The target is a rhodanese domain-containing protein from Streptococcus, and the sequence used here may be just one domain of it. Its binding site brings together a largely hydrophobic N-terminal helix, a mixed nonpolar and charged patch from the middle of the chain, and a C-terminal region ending in two tryptophans.

Target sequence: MRKGSTILLLVIGVVSLFTYRYLRNVTEKEEKKVVHQQSLGPVETNIKWSDASKDAQTYRIRFDQVVAAVKNGAKCYDVRSFLEYQLGHVSIAEHYSLTTLRKGEFPAVVYEVPIYLYGSDSISSAQAAKLLRDEGFLYVYDLGSVEQIKAIGARLNEWW

Starting design, a helical minibinder of 63 residues: QEFFSEEEEALLDLLFNMFIIAMSDGNESEERRRAAAERIRYYAEKGLVSESFARRFLRRLAQ

The predicted pose of the binder on its target:
Amino acid sequence: MRKGSTILLLVIGVVSLFTYRYLRNVTEKEEKKVVHQQSLGPVETNIKWSDASKDAQTYRIRFDQVVAAVKNGAKCYDVRSFLEYQLGHVSIAEHYSLTTLRKGEFPAVVYEVPIYLYGSDSISSAQAAKLLRDEGFLYVYDLGSVEQIKAIGARLNEWW
Amino acid sequence: QEFFSEEEEALLDLLFNMFIIAMSDGNESEERRRAAAERIRYYAEKGLVSESFARRFLRRLAQ
């Protein structure tokens, strides 16, 4: 009885999750389509660089440049927890947690692929960047915390 | 259990609560927001989310 009730709640939760994600994905695609049709000009002209991560400041990384890089084969990683990622993340970001990196598990891409990453805070993002660099990844850019990537123009697709 | 990790169960729990909050009104909405706040604090204590994420979540629930 109790095990059956728990399974039923999880099934209802999974169905609700897939339905909600489906409806959100349809809405998000329509919003992105409209935005692409409206303007493709410069989008991030008023960046306060003191609010950005050290790497973003050093290399003058705007988020529109990260988007362009990912379209050309770069990776953007959200190194936060699974729960944080699922509840809202940068649309172009894949989940590759700091916990996974600490286990010695690394992305299955060649070391020449540029990697941009962000985390819960600048300490955790810096740790993830160090682990990737120590593994041999050649172009690792630490974009810092969620707040720091917002400073360079990133937005999270939060469900809440 | 074997279908869902602790993290996946927490995700479904939070999403379900936010969905119910969106469908509720009045006193029921307020009570469910309070319950969601307790749940996110609990998940932060367990390390399933960062404290910074929990603070942002709590601010959003208060609106």

Every structure and binding outcome described here is predicted by computation, not measured. Each round makes one or more replacements in the best binder so far, called the reference, and is judged against it.

Round 1 makes Met18Ala + Leu48Tyr + Phe53Met, and the design ranks worse. In the starting binder, Met18 in helix 1 rests against target Trp160, loop residue Leu48 makes a backbone hydrogen bond to target Ser81, and Phe53 in helix 3 lies against target Glu84, Leu87 and Trp160. The variant cannot be placed reliably on the target, and the loss cannot be apportioned among its replacements.

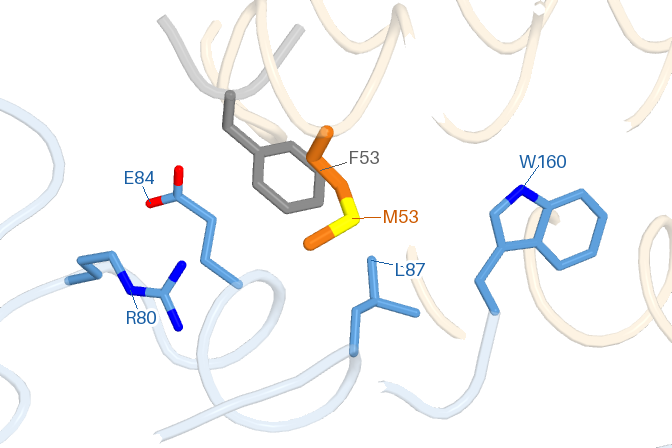
Phe53Met is shown with target Arg80, Glu84, Leu87 and Trp160, with the old side chain in gray, the new one in orange and target residues in blue. Here and below, any dashes link polar atoms that lie close in one sampled model; the description keeps to bonds found in a majority of the models.

In round 2, Glu7Val is predicted to diminish binding. The binder's Glu7, in helix 1, leans on target Phe82, while the valine variant has no dependable binding geometry. Valine branches close to the backbone and suits helices less well, though losing the charge could also matter.

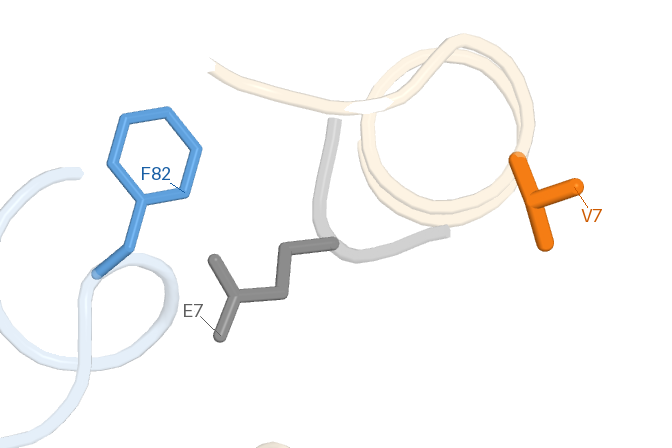
Glu7Val is overlaid on the reference pose beside target Phe82.

Round 3 brings Tyr43Ser, which ranks worse. This tyrosine in binder helix 2 has no consistent target contact in the reference, so contacts do not explain why the pose becomes uncertain. Its ring may help support the binder's own fold.

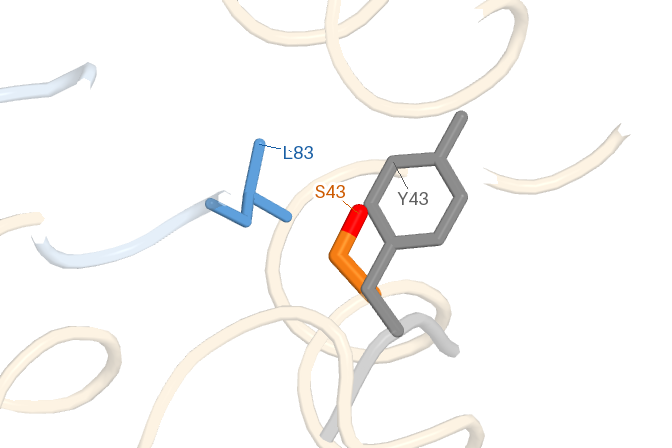
Tyr43Ser is overlaid on the reference pose near target Leu83.

With Leu48Ile in round 4, the binder is predicted to bind more weakly. Its Leu48 makes a backbone hydrogen bond to target Ser81, which isoleucine could in principle keep, yet no trustworthy complex emerges. Branching nearer the backbone may disfavor the loop shape that this bond requires.

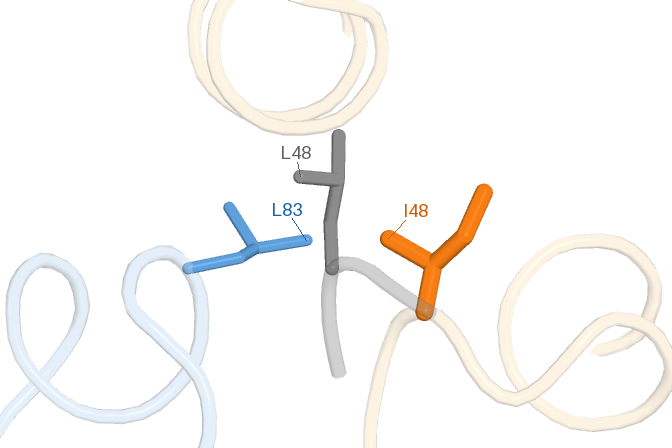
Leu48Ile is shown beside target Leu83.

Round 5, Glu7Asp, ranks about the same, and the reference is kept. The shorter aspartate still touches target Phe82. Set beside the valine result, this suggests that acidic or polar character matters more at binder position 7 than exact length or helix preference.

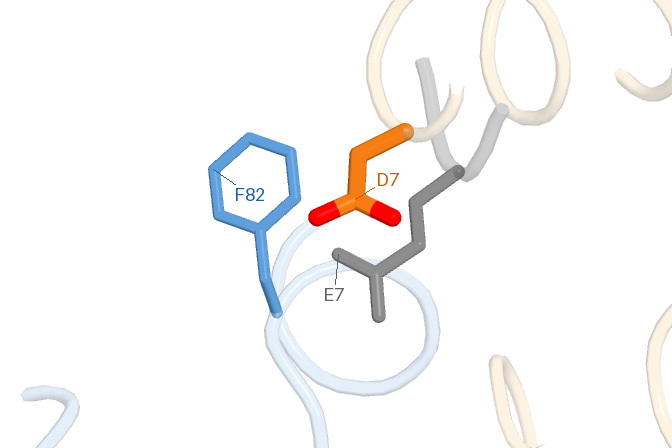
Glu7Asp is shown with target Phe82.

Round 6 tests Phe53Met alone, and it ranks worse. Once the binder loses the ring that lay against target Glu84, Leu87 and Trp160, its placement is unresolved. Methionine is also hydrophobic, but a flexible chain probably fills this space less well than a flat, rigid ring.

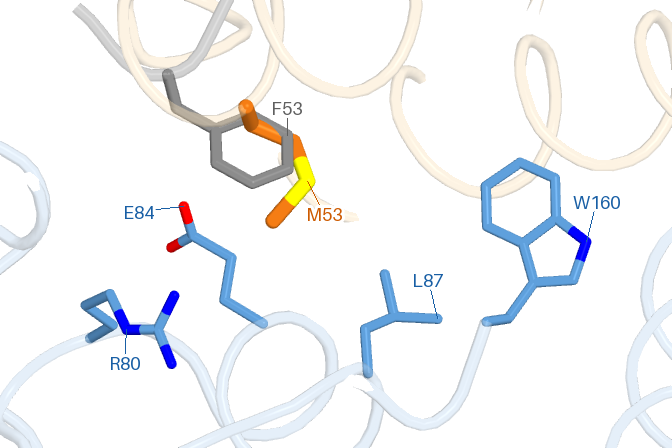
Phe53Met is shown among target Arg80, Glu84, Leu87 and Trp160.

Leu11Phe, in round 7, is predicted to diminish binding. Leu11 in binder helix 1 nestles against target Leu83, Gln86 and Leu87, whereas the variant has no reliable pose. The larger ring may be hard to accommodate in this version of the interface.

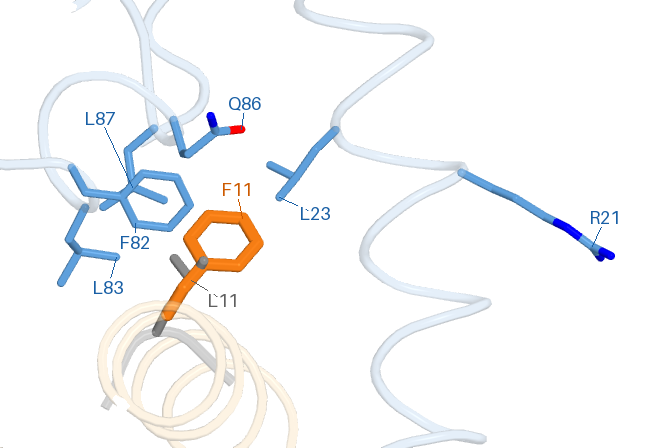
Leu11Phe is shown with target Arg21, Phe82, Leu83, Gln86 and Leu87.

Round 8 introduces Gln1Val, and the design ranks worse. The binder's first residue holds no steady contact with the target, and the variant's position is uncertain. The contacts offer no explanation here.

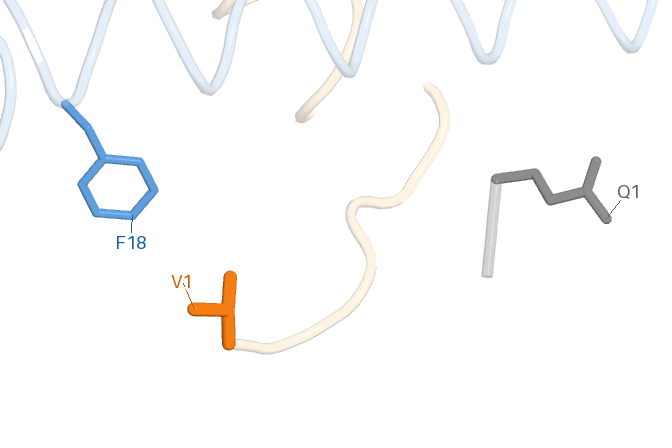
Gln1Val is overlaid on the reference pose near target Phe18.

In round 9, Phe53Tyr is predicted to boost binding. The binder's new tyrosine keeps the packing against target Glu84, Leu87 and Trp160 and adds a hydrogen bond to that tryptophan. Unlike methionine, it preserves the ring while supplying a hydroxyl group, the likely source of the gain. This design replaces the starting one as the reference.

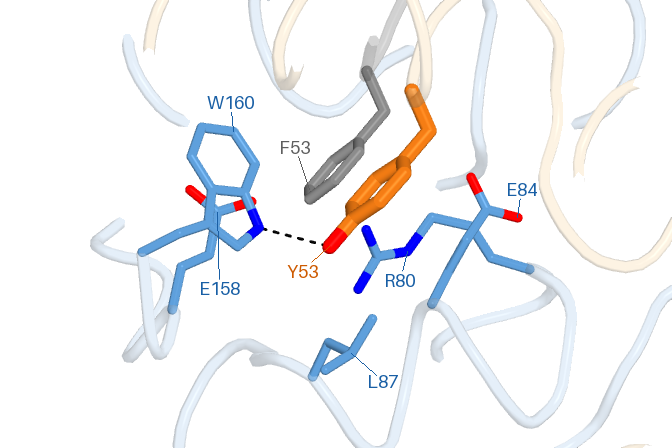
Phe53Tyr is shown among target Arg80, Glu84, Leu87, Glu158 and Trp160.

Round 10 makes Met18Ile, which ranks far better. Where the binder's methionine touched target Trp160, isoleucine meets both Trp159 and Trp160, and binder Leu14 gains contact with target Leu87. A compact, branched side chain seems to fit these broad rings well and may seat helix 1 more snugly. Met18Ile is carried forward with Phe53Tyr.

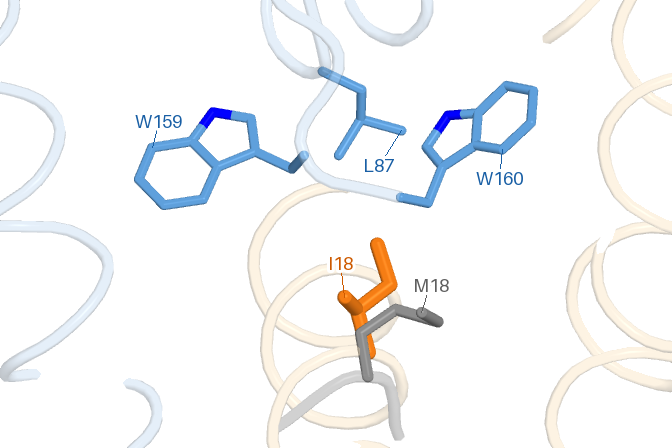
Met18Ile is shown with target Leu87, Trp159 and Trp160.

Round 11 combines Ala22Met + Leu48His + Arg60Lys, and the result ranks far worse. Binder position 22, previously without a steady contact, now just grazes target Leu17 and Trp159, while His48 keeps the backbone hydrogen bond to target Ser81. In binder helix 3, Lys60 retains arginine's packing against target Trp160, adding a hydrogen bond to its backbone and a salt bridge to target Glu158.

Binder Leu15, Phe19 and Leu61 also gain contacts, but binder Tyr53 and Arg56 both lose their packing against target Trp160, and the tyrosine's hydrogen bond goes too. Those losses plausibly outweigh the gains, although no single replacement can be blamed.

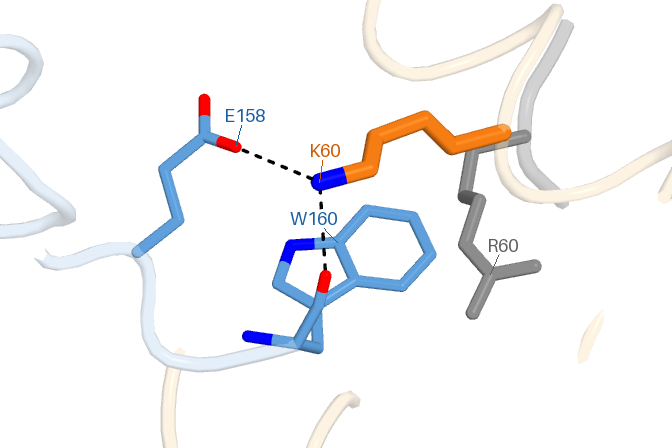
Arg60Lys is shown with target Glu158 and Trp160.

With Leu11Phe + Phe16Arg + Arg60Lys in round 12, the design is predicted to bind more tightly. Binder position 11 keeps target Gln86 and Leu87 but trades Phe82 and Leu83 for Gly13, Leu17 and Trp159, so its ring spans all three parts of the site. Further along binder helix 1, Phe16 only brushed target Gly13, whereas Arg16 lies against target Leu10, perhaps using its long hydrocarbon stem. Binder Lys60 stays against target Trp160.

Elsewhere, binder Phe3 gains contacts with target Phe18 and Arg21, binder Phe4 meets target Val14, and binder Leu15 leaves target Leu87. Since Leu11Phe alone ranked worse in round 7, its effect may depend on its surroundings, or the other replacements may supply the gain. All three enter the reference.

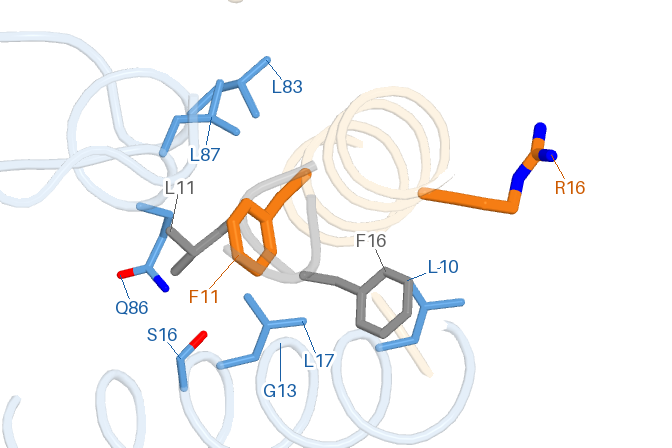
Leu11Phe + Phe16Arg are shown with target Leu10, Gly13, Ser16, Leu17, Leu83, Gln86 and Leu87.

Round 13, Glu8Gln, is predicted to diminish binding sharply. Glu8 in binder helix 1 touches target Leu17 and Phe82 and forms a salt bridge with target Arg21. Glutamine is nearly the same size but neutral, so the lack of a convincing pose suggests that the charge pairing matters.

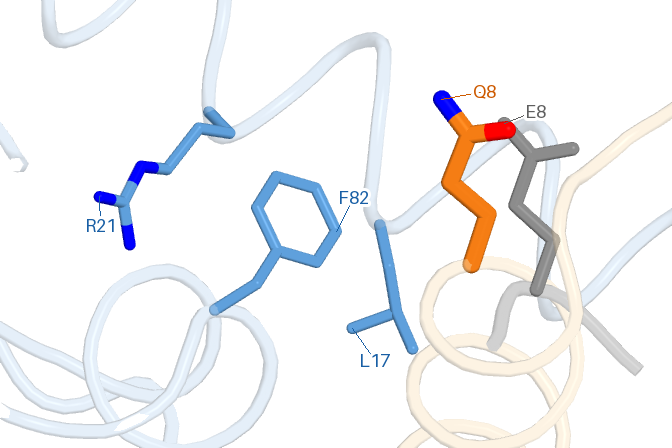
Glu8Gln is shown with target Leu17, Arg21 and Phe82.

In round 14, Phe11Met ranks far worse. The binder's ring had linked target Gly13 and Leu17 with Gln86, Leu87 and Trp159, and without it the complex is poorly defined. Methionine probably lacks the breadth and rigidity to span these surfaces.

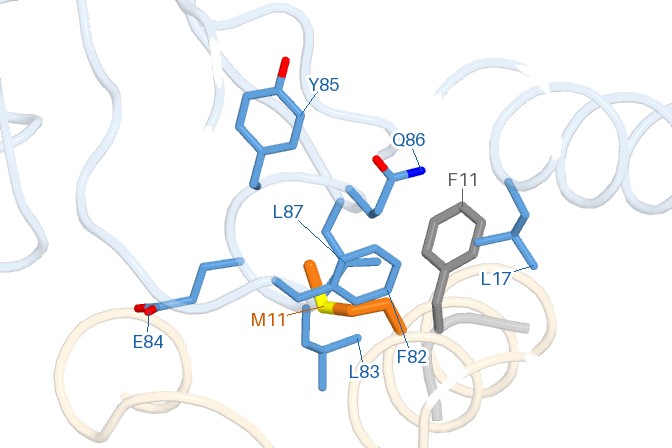
Phe11Met is overlaid on the reference pose near target Leu17 and the stretch from Phe82 to Leu87.

Round 15 makes Leu15Phe + Phe19Trp + Tyr53Thr, and the design is predicted to bind far more weakly. In the reference, binder Leu15 and Phe19 both touch target Trp159, with Phe19 also reaching target Leu9. Enlarging them could crowd the interface, while threonine removes the ring that lay against target Glu84, Leu87 and Trp160. With no reliable pose and several changes at once, these explanations cannot be separated.

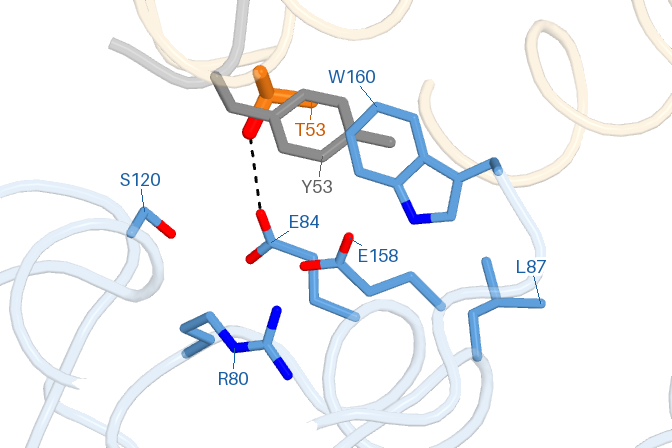
Tyr53Thr is shown among target Arg80, Glu84, Leu87, Ser120, Glu158 and Trp160.

Phe3Pro, in round 16, ranks far worse. This position in the binder's N-terminal loop keeps its backbone hydrogen bond to target Arg21 but no longer rests on target Phe18. Binder Phe4 also leaves target Val14, binder Ile18 leaves target Trp159, and binder Ser50 loses its backbone hydrogen bond to target Glu84. New contacts, including a salt bridge from binder Lys60 to target Glu158, do not compensate. Removing the ring and stiffening the loop appear to shift the whole interface.

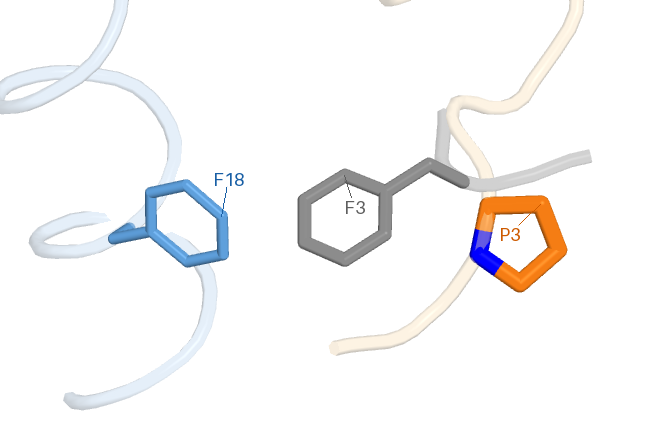
Phe3Pro is shown beside target Phe18.

Round 17 introduces Val49Lys, and predicted binding is much weaker. Val49, in the loop before binder helix 3, sits against target Leu83 and Glu84, while the variant cannot be placed with confidence. Although lysine might pair with that glutamate, a long, charged side chain probably fits poorly where a small nonpolar one sat.

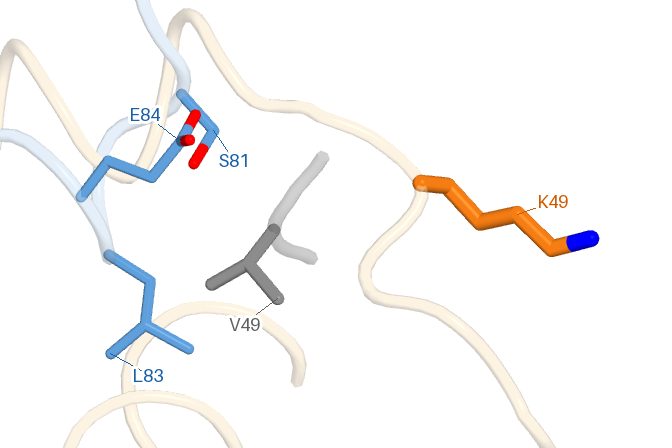
Val49Lys is overlaid on the reference pose with target Ser81, Leu83 and Glu84.

The best design overall is the reference from round 12, carrying Leu11Phe + Phe16Arg + Met18Ile + Phe53Tyr + Arg60Lys. It ranks far better than the start, and its interface is predicted with confidence.

Final sequence: QEFFSEEEEAFLDLLRNIFIIAMSDGNESEERRRAAAERIRYYAEKGLVSESYARRFLRKLAQ

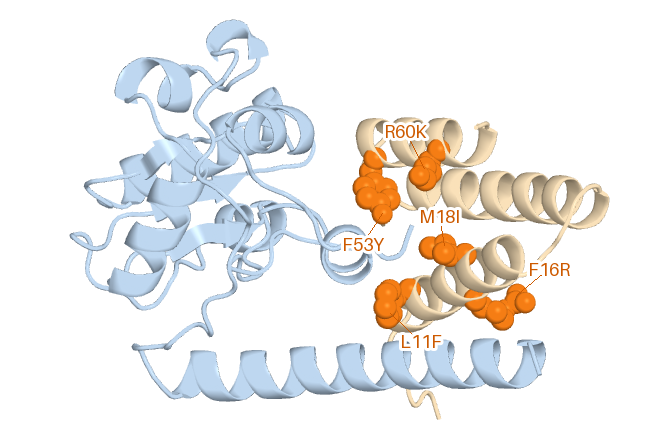
The whole final complex is shown with the target in pale blue, the binder in pale orange and the side chains that differ from the start as orange spheres.

Against this target, the predictions favor close packing around its Leu87, Trp159 and Trp160. The clearest support is for a compact, branched isoleucine at binder position 18 and a hydrogen-bonding tyrosine ring at 53. In the final interface, they also favor phenylalanine over methionine at binder position 11, a ring at 3 facing target Phe18, and a negative charge at 8 facing target Arg21. Elsewhere on the binder, they support keeping an acidic residue at 7, glutamine at 1, tyrosine at 43, and leucine and valine at 48 and 49. The binder's Arg16 and Lys60 are compatible with this arrangement, but their separate value is unknown.

The predictions disfavor trading interface rings for methionine or proline, neutralizing binder position 8, putting lysine at 49, and gaining peripheral contacts at the expense of packing on the target's terminal tryptophans.